# Fitting an antibody around a proline turn

A proline sits in a tight turn between two strands of DEA31_01000, a UPF0235 protein from Alphaproteobacteria. Its ring offers an antibody Fv a small hydrophobic foothold, right beside a charged aspartate.

The target sequence is: MNDSKRTFNVRVIPRARQNRVEIAPDGMLRVHTTAAPADGAANAAVIKMLAAHFDVPKTSIQIVRGASARDKVIQF

The starting antibody is: VH: QVQLQQSGPRLVRPSQTLSLTCAISGDSISSSQVVWSWIRQSPSRGLEWLGRTDVSIKPKNYYAVSVKSRITVNPDTSRNQFTLQLNSVTPEDTALYYCARFTGSYPKNIKEVYWGQGTLVTVSS VL: QSALTQPASVSGSPGQSITISCTGTSSNIGGYDDVSWYQQHPDKAPKVLLYDVSERPSGVSSRFSGSKSGNTASLTISGLQAEDQADYHCSSFGGDTAIVFGGGTKLTVL

A model of the two together, with the target as the first chain:
């Protein structure tokens, strides 16, 4: 019933030319988003991109640390 | 403490396949956000990244363009190890081969790299 | 041939400062801050000296510092000591999960 959640470090790069996810050599997920660094809009874009990257529902992804920071921690 | 123990042949003939194994202790190959890589070193080319596997991030393997037609890196979660296979070797593949563990740590993204002991592989007739 | 260009050798005397350059392109050093420096003594695996251009891991002396400008990263070693004699390698994220390395620099302490 209780599943272990996966935790990932993410670095958000706003106002990028295109949306994409890169995996750095140390495993950091670099999330390039065209969205401005405004509050919920940037976070919503990040969650959408990570859901597509991991092939999981958007509702399963939580930002558990760094919601207002460039460097975030996510769980799902 | 994390240790990477390499094994495999030290002499391989041209046109054959070079196979190396990296056994992991003190960590799991499935650990979150860890990248398992193969890197080689030669006097003429220095350090050269060959490829990687990231079991926990996206279960795909990524290879350097220079070797991508000949290389396979496979995780083996049941044995807690990962392998390198390099096909159709030539004497230019003679090098010191390392496996390596790359990771960052939260809250400061401190980069850590653990290296295997190295395996000097000679490709010769 | 290496993707990043380093001088083949540099030398200095104890107490002096030296700088090792690492030049790439906009596709690696110019485009990413994922730049690392490694120290390698004979018969040993490389050891991280700096990451993210200028960050020092725990246990690395403040005599080691890093910077970058444009497509060139620099490692500076101040107060040279005999044990600093080693090979030094730079690396950068090259996009698409790739790591690119310099050819290495042999530092001799005279």
């Amino acid at each position: 019933m209780n599943d272990s959640k996966r935790t990932f470090n993410v670095r958000v790069i706003p106002r990028a030319r295109q949306n994409r996810v890169e995996i750095a050599p140390d495993g950091m997920l670099r999330v390039h988003t065209t969205a401005a660094p405004a509050d919920g809009a940037a976070n919503a874009a990040v969650i959408k991109m990570l859901a597509a990257h991991f092939d999981v529902p958007k509702t399963s992804i939580q930002i558990v640390r760094g919601a207002s920071a460039r460097d975030k921690v996510i769980q799902f | 403490q994390v240790q990477l123990q390499q094994s495999g042949p030290r002499l391989v003939r041209p046109s054959q396949t070079l196979s190396l194994t990296c056994a992991i202790s003190g960590d799991s190959i499935s650990s979150s956000q860890v990248v398992w890589s193969w890197i080689r070193q030669s006097p003429s080319r220095g350090l050269e990244w060959l490829g990687r596997t990231d079991v926990s991030i996206k279960p795909k393997n990524y290879y350097a363009v220079s070797v991508k037609s000949r290389i396979t890196v496979n995780p083996d979660t049941s044995r807690n190890q990962f392998t390198l296979q390099l096909n159709s070797v030539t004497p230019e593949d003679t090098a010191l081969y390392y496996c390596a563990r790359f990771t960052g740590s939260y809250p400061k993204n401190i980069k850590e790299v653990y290296w295997g002991q190295g395996t000097l592989v000679t490709v010769s007739s | 041939q290496s993707a990043l260009t380093q001088p083949a050798s540099v030398s200095g005397s104890p107490g002096q400062s030296i700088t090792i350059s690492c030049t790439g392109t906009s596709s690696n050093i110019g485009g990413y801050d994922d730049v690392s420096w490694y120290q390698q003594h004979p018969d040993k695996a490389p050891k991280v000296l700096l990451y993210d251009v200028s960050e020092r891991p725990s246990g690395v002396s403040s005599r080691f510092s890093g910077s970058k400008s444009g497509n060139t990263a620099s490692l500076t070693i101040s107060g040279l000591q005999a044990e600093d004699q080693a090979d030094y390698h730079c690396s950068s994220f090259g996009g698409d999960t790739a790591i690119v390395f310099g050819g290495g620099t042999k530092l001799t302490v005279l």

Every structure and binding change here is a computational prediction, not an experimental observation.

Antibody residues carry HC or LC for heavy or light chain, numbered sequentially along each, and unprefixed residues belong to the target. At the start, HC V35, LC F93 and LC I99 surround the proline, P25, while HC K111 pairs with D26. Each round mutates the working design, the best so far, and is compared with it.

## The heavy-chain loops and the turn

What is HC K58→W expected to do to binding? It likely weakens it. The lysine, in CDR-H2, rests against H53 on a target helix, and with tryptophan the model finds no reliable docking. A rigid double ring may not fit where a flexible chain does, and the lysine stays.

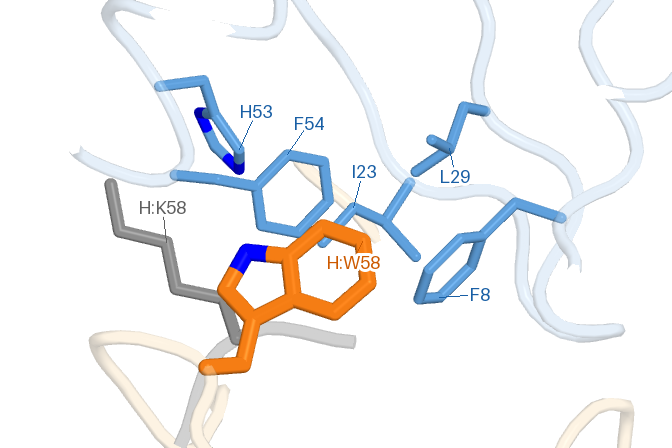
HC K58→W, with the old side chain gray, the new one orange, and target residues including H53 and F54 blue. Each close-up shows one of several predicted models, with close polar atoms joined by dashes; the text counts only contacts that most of the models share.

Might HC K108→L with HC N109→L bind more poorly? Yes, poorer binding is expected. HC K108 has no lasting target contact, and HC N109 only grazes R11, D26 and M28. Such faint contacts don't explain why the double leucine variant cannot be placed with confidence. It is set aside.

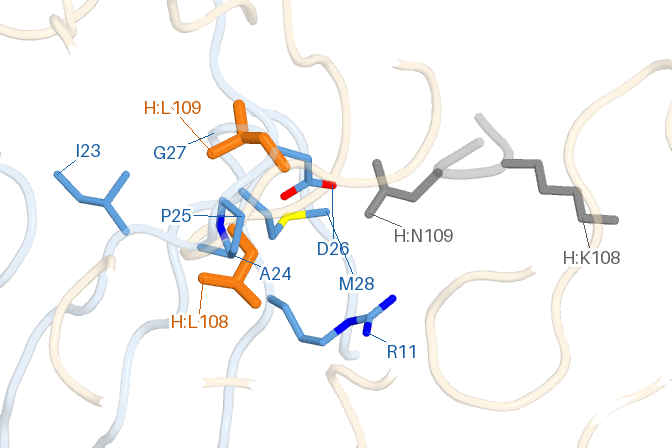
HC K108→L and HC N109→L, overlaid on the earlier pose near R11, D26 and M28.

If you try HC R52→Q with LC I99→R, what should you anticipate? A predicted decline. HC R52 lies against I23 and hydrogen-bonds to the A24 backbone, while LC I99 touches P25. The variant has no dependable pose and is dropped. Glutamine may be too short to reach the backbone, or a charge may be unwelcome beside the proline ring.

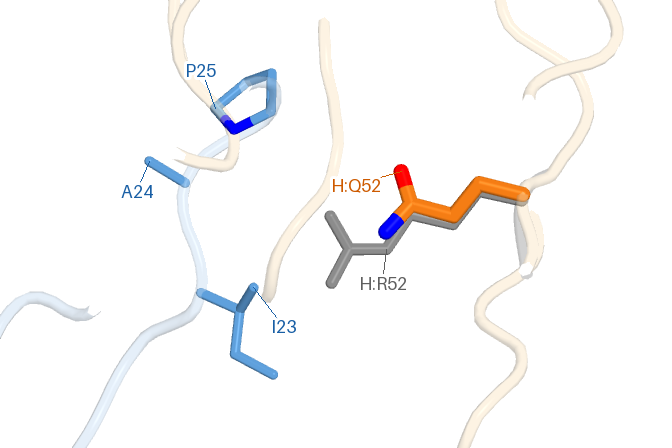
HC R52→Q, overlaid on the earlier pose beside I23, A24 and P25.

How should HC G104→V compare with the working design? Predicted binding is far better. Glycine barely reaches N9 and D26, whereas valine settles against D26, G27 and M28. Its compact, branched side chain probably fills a gap beside the turn, and it may also stiffen CDR-H3. Elsewhere, HC I57 picks up R6 and F54, although HC Q33 loses a hydrogen bond to N9. The valine is carried forward.

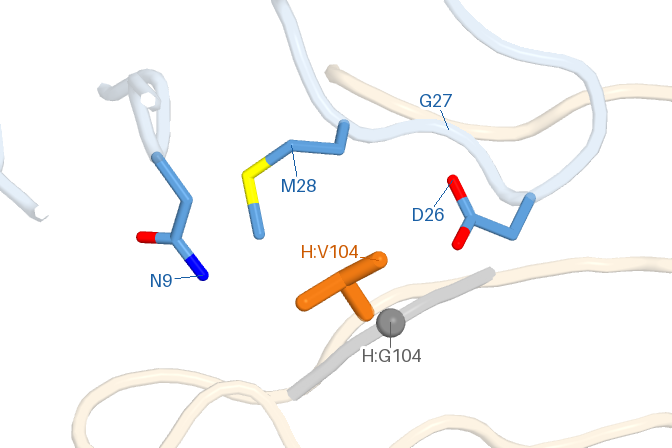
HC G104→V beside N9, D26, G27 and M28.

Could HC R52→Y with LC F93→W weaken binding? Yes, it is expected to be far poorer. The arginine now hydrogen-bonds to the backbone of I23 and A24, and the phenylalanine covers A24, P25 and D26. No convincing complex emerges for the variant, perhaps because those bonds are lost or the new rings crowd the turn. Neither mutation is kept.

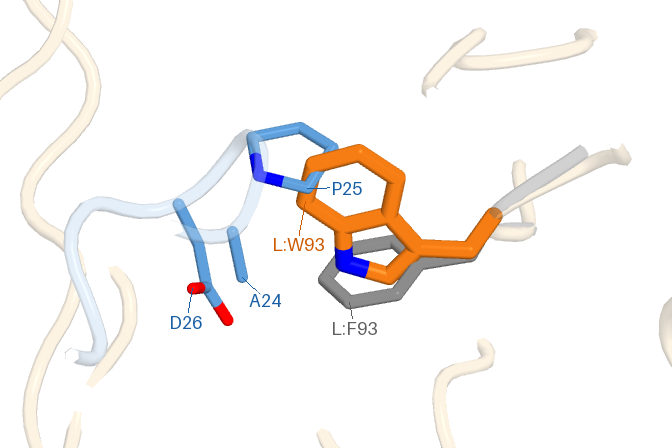
LC F93→W, overlaid on the earlier pose at A24, P25 and D26.

## Along the neighbouring strands

What would you expect from HC S32→N with HC D54→Y? A predicted improvement. Asparagine keeps the serine's contact with F8 and adds a hydrogen bond to the T7 backbone. Tyrosine meets I23 as the aspartate does, but an aromatic ring is plausibly a better partner for that hydrophobic side chain. The backbone of HC S105 also gains a hydrogen bond to N9. Either mutation could be responsible, and both join the working design.

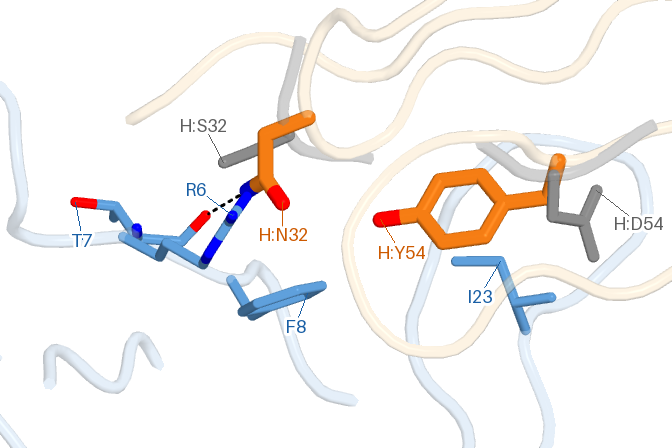
HC S32→N and HC D54→Y with R6, T7, F8 and I23.

What is the outlook for HC N32→T, HC Q33→F, HC R52→W and HC I57→W together? Binding is likely much worse. The three polar originals all hydrogen-bond to target backbone, and HC I57 nestles among R6, F8, F54 and F76. Swapping in large rings probably costs both bonding and fit, but there is no trustworthy pose to check. The set is discarded.

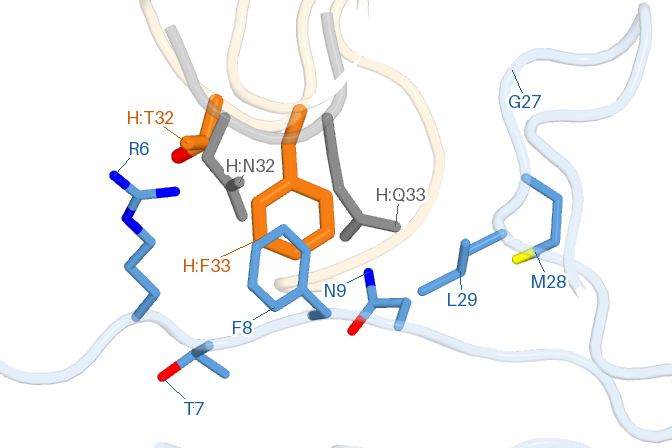
HC Q33→F and HC N32→T near T7, F8, N9 and G27.

Might HC S56→G, HC Y106→W, HC K111→R and LC D52→S hurt binding? No, it should be similar. Glycine gives up a hydrogen bond to R6. The light-chain serine loses a salt bridge to R11, but also removes a negative charge near D26, which may compensate. Tryptophan still touches T7 and V73, and arginine preserves the salt bridge to D26. The working design stands.

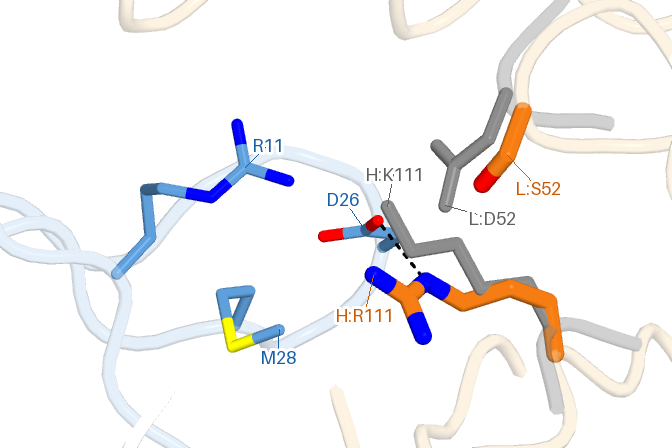
HC K111→R and LC D52→S with R11, D26 and M28.

Suppose you combine HC N32→I, HC V35→L, HC S56→W and HC Y106→W: what follows? A decline in modelled binding. Isoleucine loses the hydrogen bond to T7, and HC W106 leaves T7 and V73 for N9. Leucine presses onto the turn, while HC W56 trades a hydrogen bond to R6 for contact with I23, G27, L29 and F54. HC K58 also slips off H53 and F54. The added bulk may disturb the existing fit, and none of it is retained.

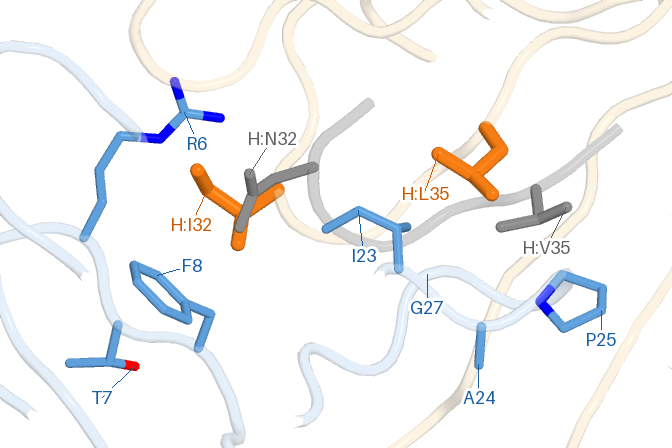
HC V35→L and HC N32→I with R6, T7, F8, I23 and P25.

Where do HC N109→F, HC E112→S, LC T97→D and LC I99→L leave binding? Likely improved. Phenylalanine gives up a hydrogen bond to N9 but stays against N9 and M28 and extends to D71, K72 and V73. LC D97 forms a salt bridge with R20, despite lying near the like-charged E22, which the threonine only brushes. LC L99 remains on P25, and HC position 112 has no steady contact either way. The ring and the salt bridge are plausible contributors, though neither is tested alone. All four mutations go forward.

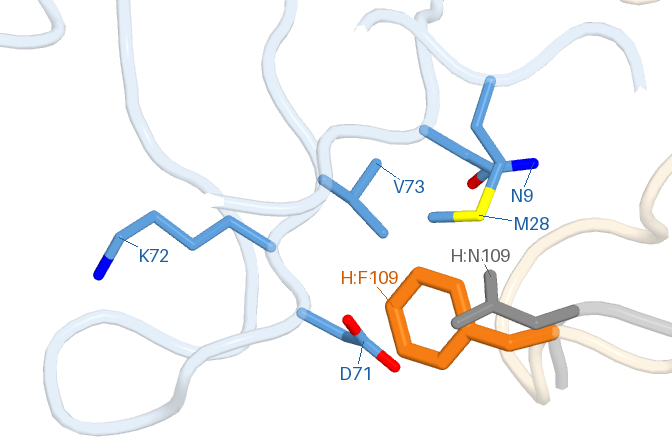
HC N109→F among N9, M28, D71, K72 and V73.

## The charged flank and the rim

Would LC D33→T bind more poorly? No, binding should be comparable. A salt bridge to R70 becomes a hydrogen bond to the same residue, suggesting that a neutral polar partner is enough here. The aspartate stays.

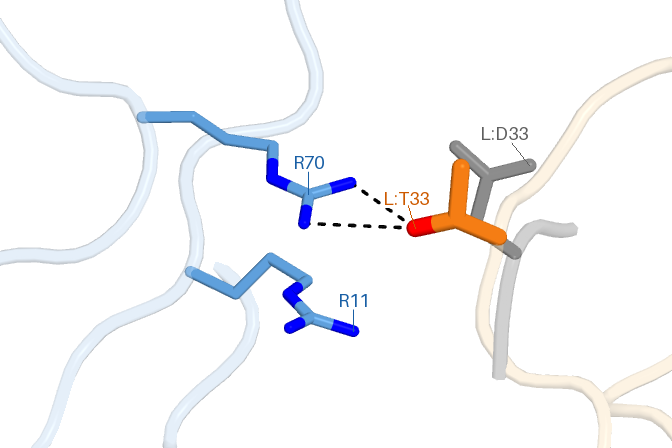
LC D33→T with R11 and R70.

If you try HC S30→T, what happens? Essentially no change is predicted. Neither side chain holds a contact with the target, so the extra methyl group presumably has little to act on. The working design keeps serine.

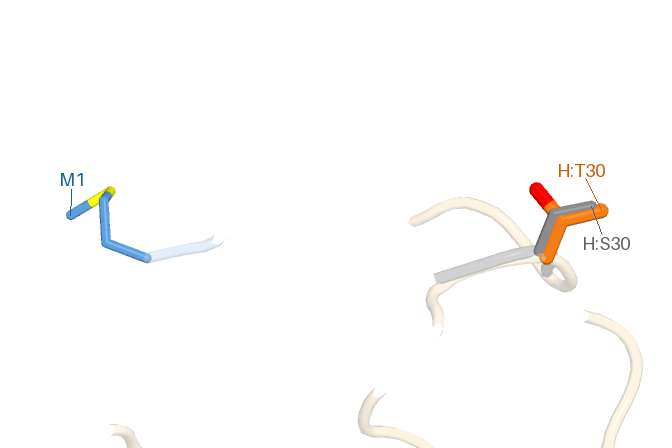
HC S30→T, shown with the target's M1.

What is the forecast for LC Y32→D? Binding is likely severely impaired, and the mutation is rejected. The tyrosine by now only skims R30, yet aspartate leaves the model without a credible docking. That slight contact doesn't explain so large a loss. One possibility is that another acid beside LC D33 and LC D34 unsettles CDR-L1.

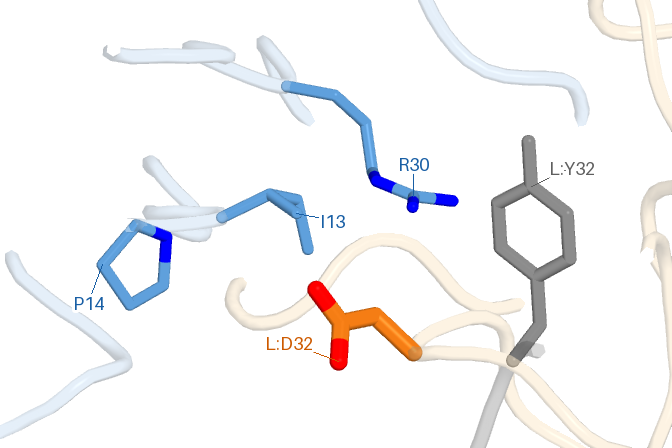
LC Y32→D, overlaid on the earlier pose with I13, P14 and R30.

Might LC F93→H reduce binding? No, it should stay about level. Phenylalanine spreads over A24, P25, D26 and R30, whereas histidine leans on E22 and R30 and hydrogen-bonds to both. The polar contacts seem to offset the lost cover over the turn. Phenylalanine remains.

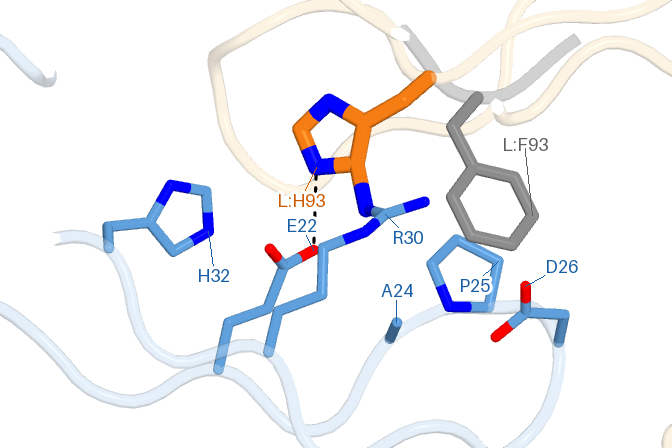
LC F93→H with E22, A24, P25, D26 and R30.

What would you anticipate from HC N32→W, LC D33→E, LC D97→S and LC A98→I? A drop in predicted binding. Tryptophan lies on R6 and F8 but lacks the hydrogen bond to T7. Glutamate scarcely reaches R70, and serine exchanges the R20 salt bridge for a hydrogen bond to E22. Isoleucine, like alanine, hardly meets P25. The lost polar links may add up, and the working design is unchanged.

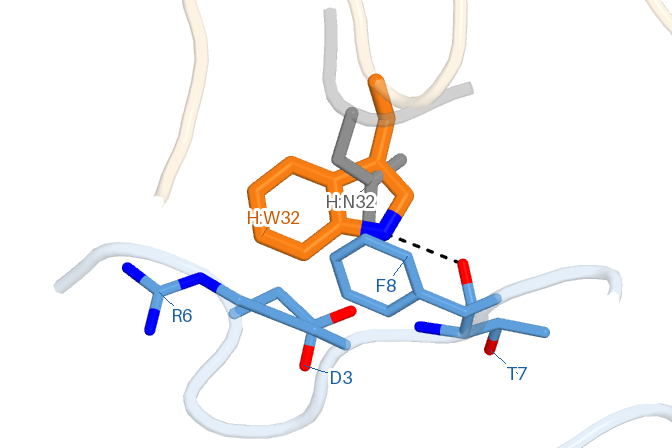
HC N32→W with D3, R6, T7 and F8.

## The whole interface

The best design carries HC S32→N, HC D54→Y, HC G104→V, HC N109→F, HC E112→S, LC T97→D and LC I99→L. It is predicted to bind far better than the starting antibody, and its interface is modelled with confidence.

Its sequence is: VH: QVQLQQSGPRLVRPSQTLSLTCAISGDSISSNQVVWSWIRQSPSRGLEWLGRTYVSIKPKNYYAVSVKSRITVNPDTSRNQFTLQLNSVTPEDTALYYCARFTVSYPKFIKSVYWGQGTLVTVSS VL: QSALTQPASVSGSPGQSITISCTGTSSNIGGYDDVSWYQQHPDKAPKVLLYDVSERPSGVSSRFSGSKSGNTASLTISGLQAEDQADYHCSSFGGDDALVFGGGTKLTVL

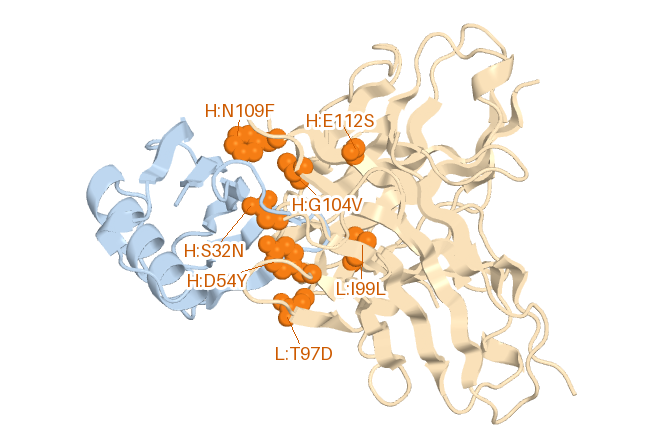
The final complex, with the target pale blue, the antibody pale orange and the changed side chains as orange spheres.

The predictions favor a close hydrophobic fit around the P25 turn, supplied by HC V35, HC F102, HC V104, LC F93 and LC L99. Valine at HC 104 is the one gain traced to a single mutation, and histidine is tolerated at LC 93. Farther out, improved combinations put aromatic rings at HC 54, against I23, and HC 109, between M28 and V73. HC I57 and the flexible HC K58 cover the patch around F54.

They also favor polar side chains that reach the target's backbone: HC N32 and HC Q33 at T7, and HC R52 at I23. D26 takes a positive partner at HC 111, apparently either lysine or arginine. Light-chain acids face R11, R20, R30 and R70, though a hydrogen bond serves about as well at R70.

The clearest things to avoid are aspartate at LC 32 and tryptophan at HC 58. Every variant that replaces HC R52 or HC N32 also fares worse, although always alongside other mutations. In these models, added bulk is most promising where it fills open space and leaves the backbone hydrogen bonds within reach.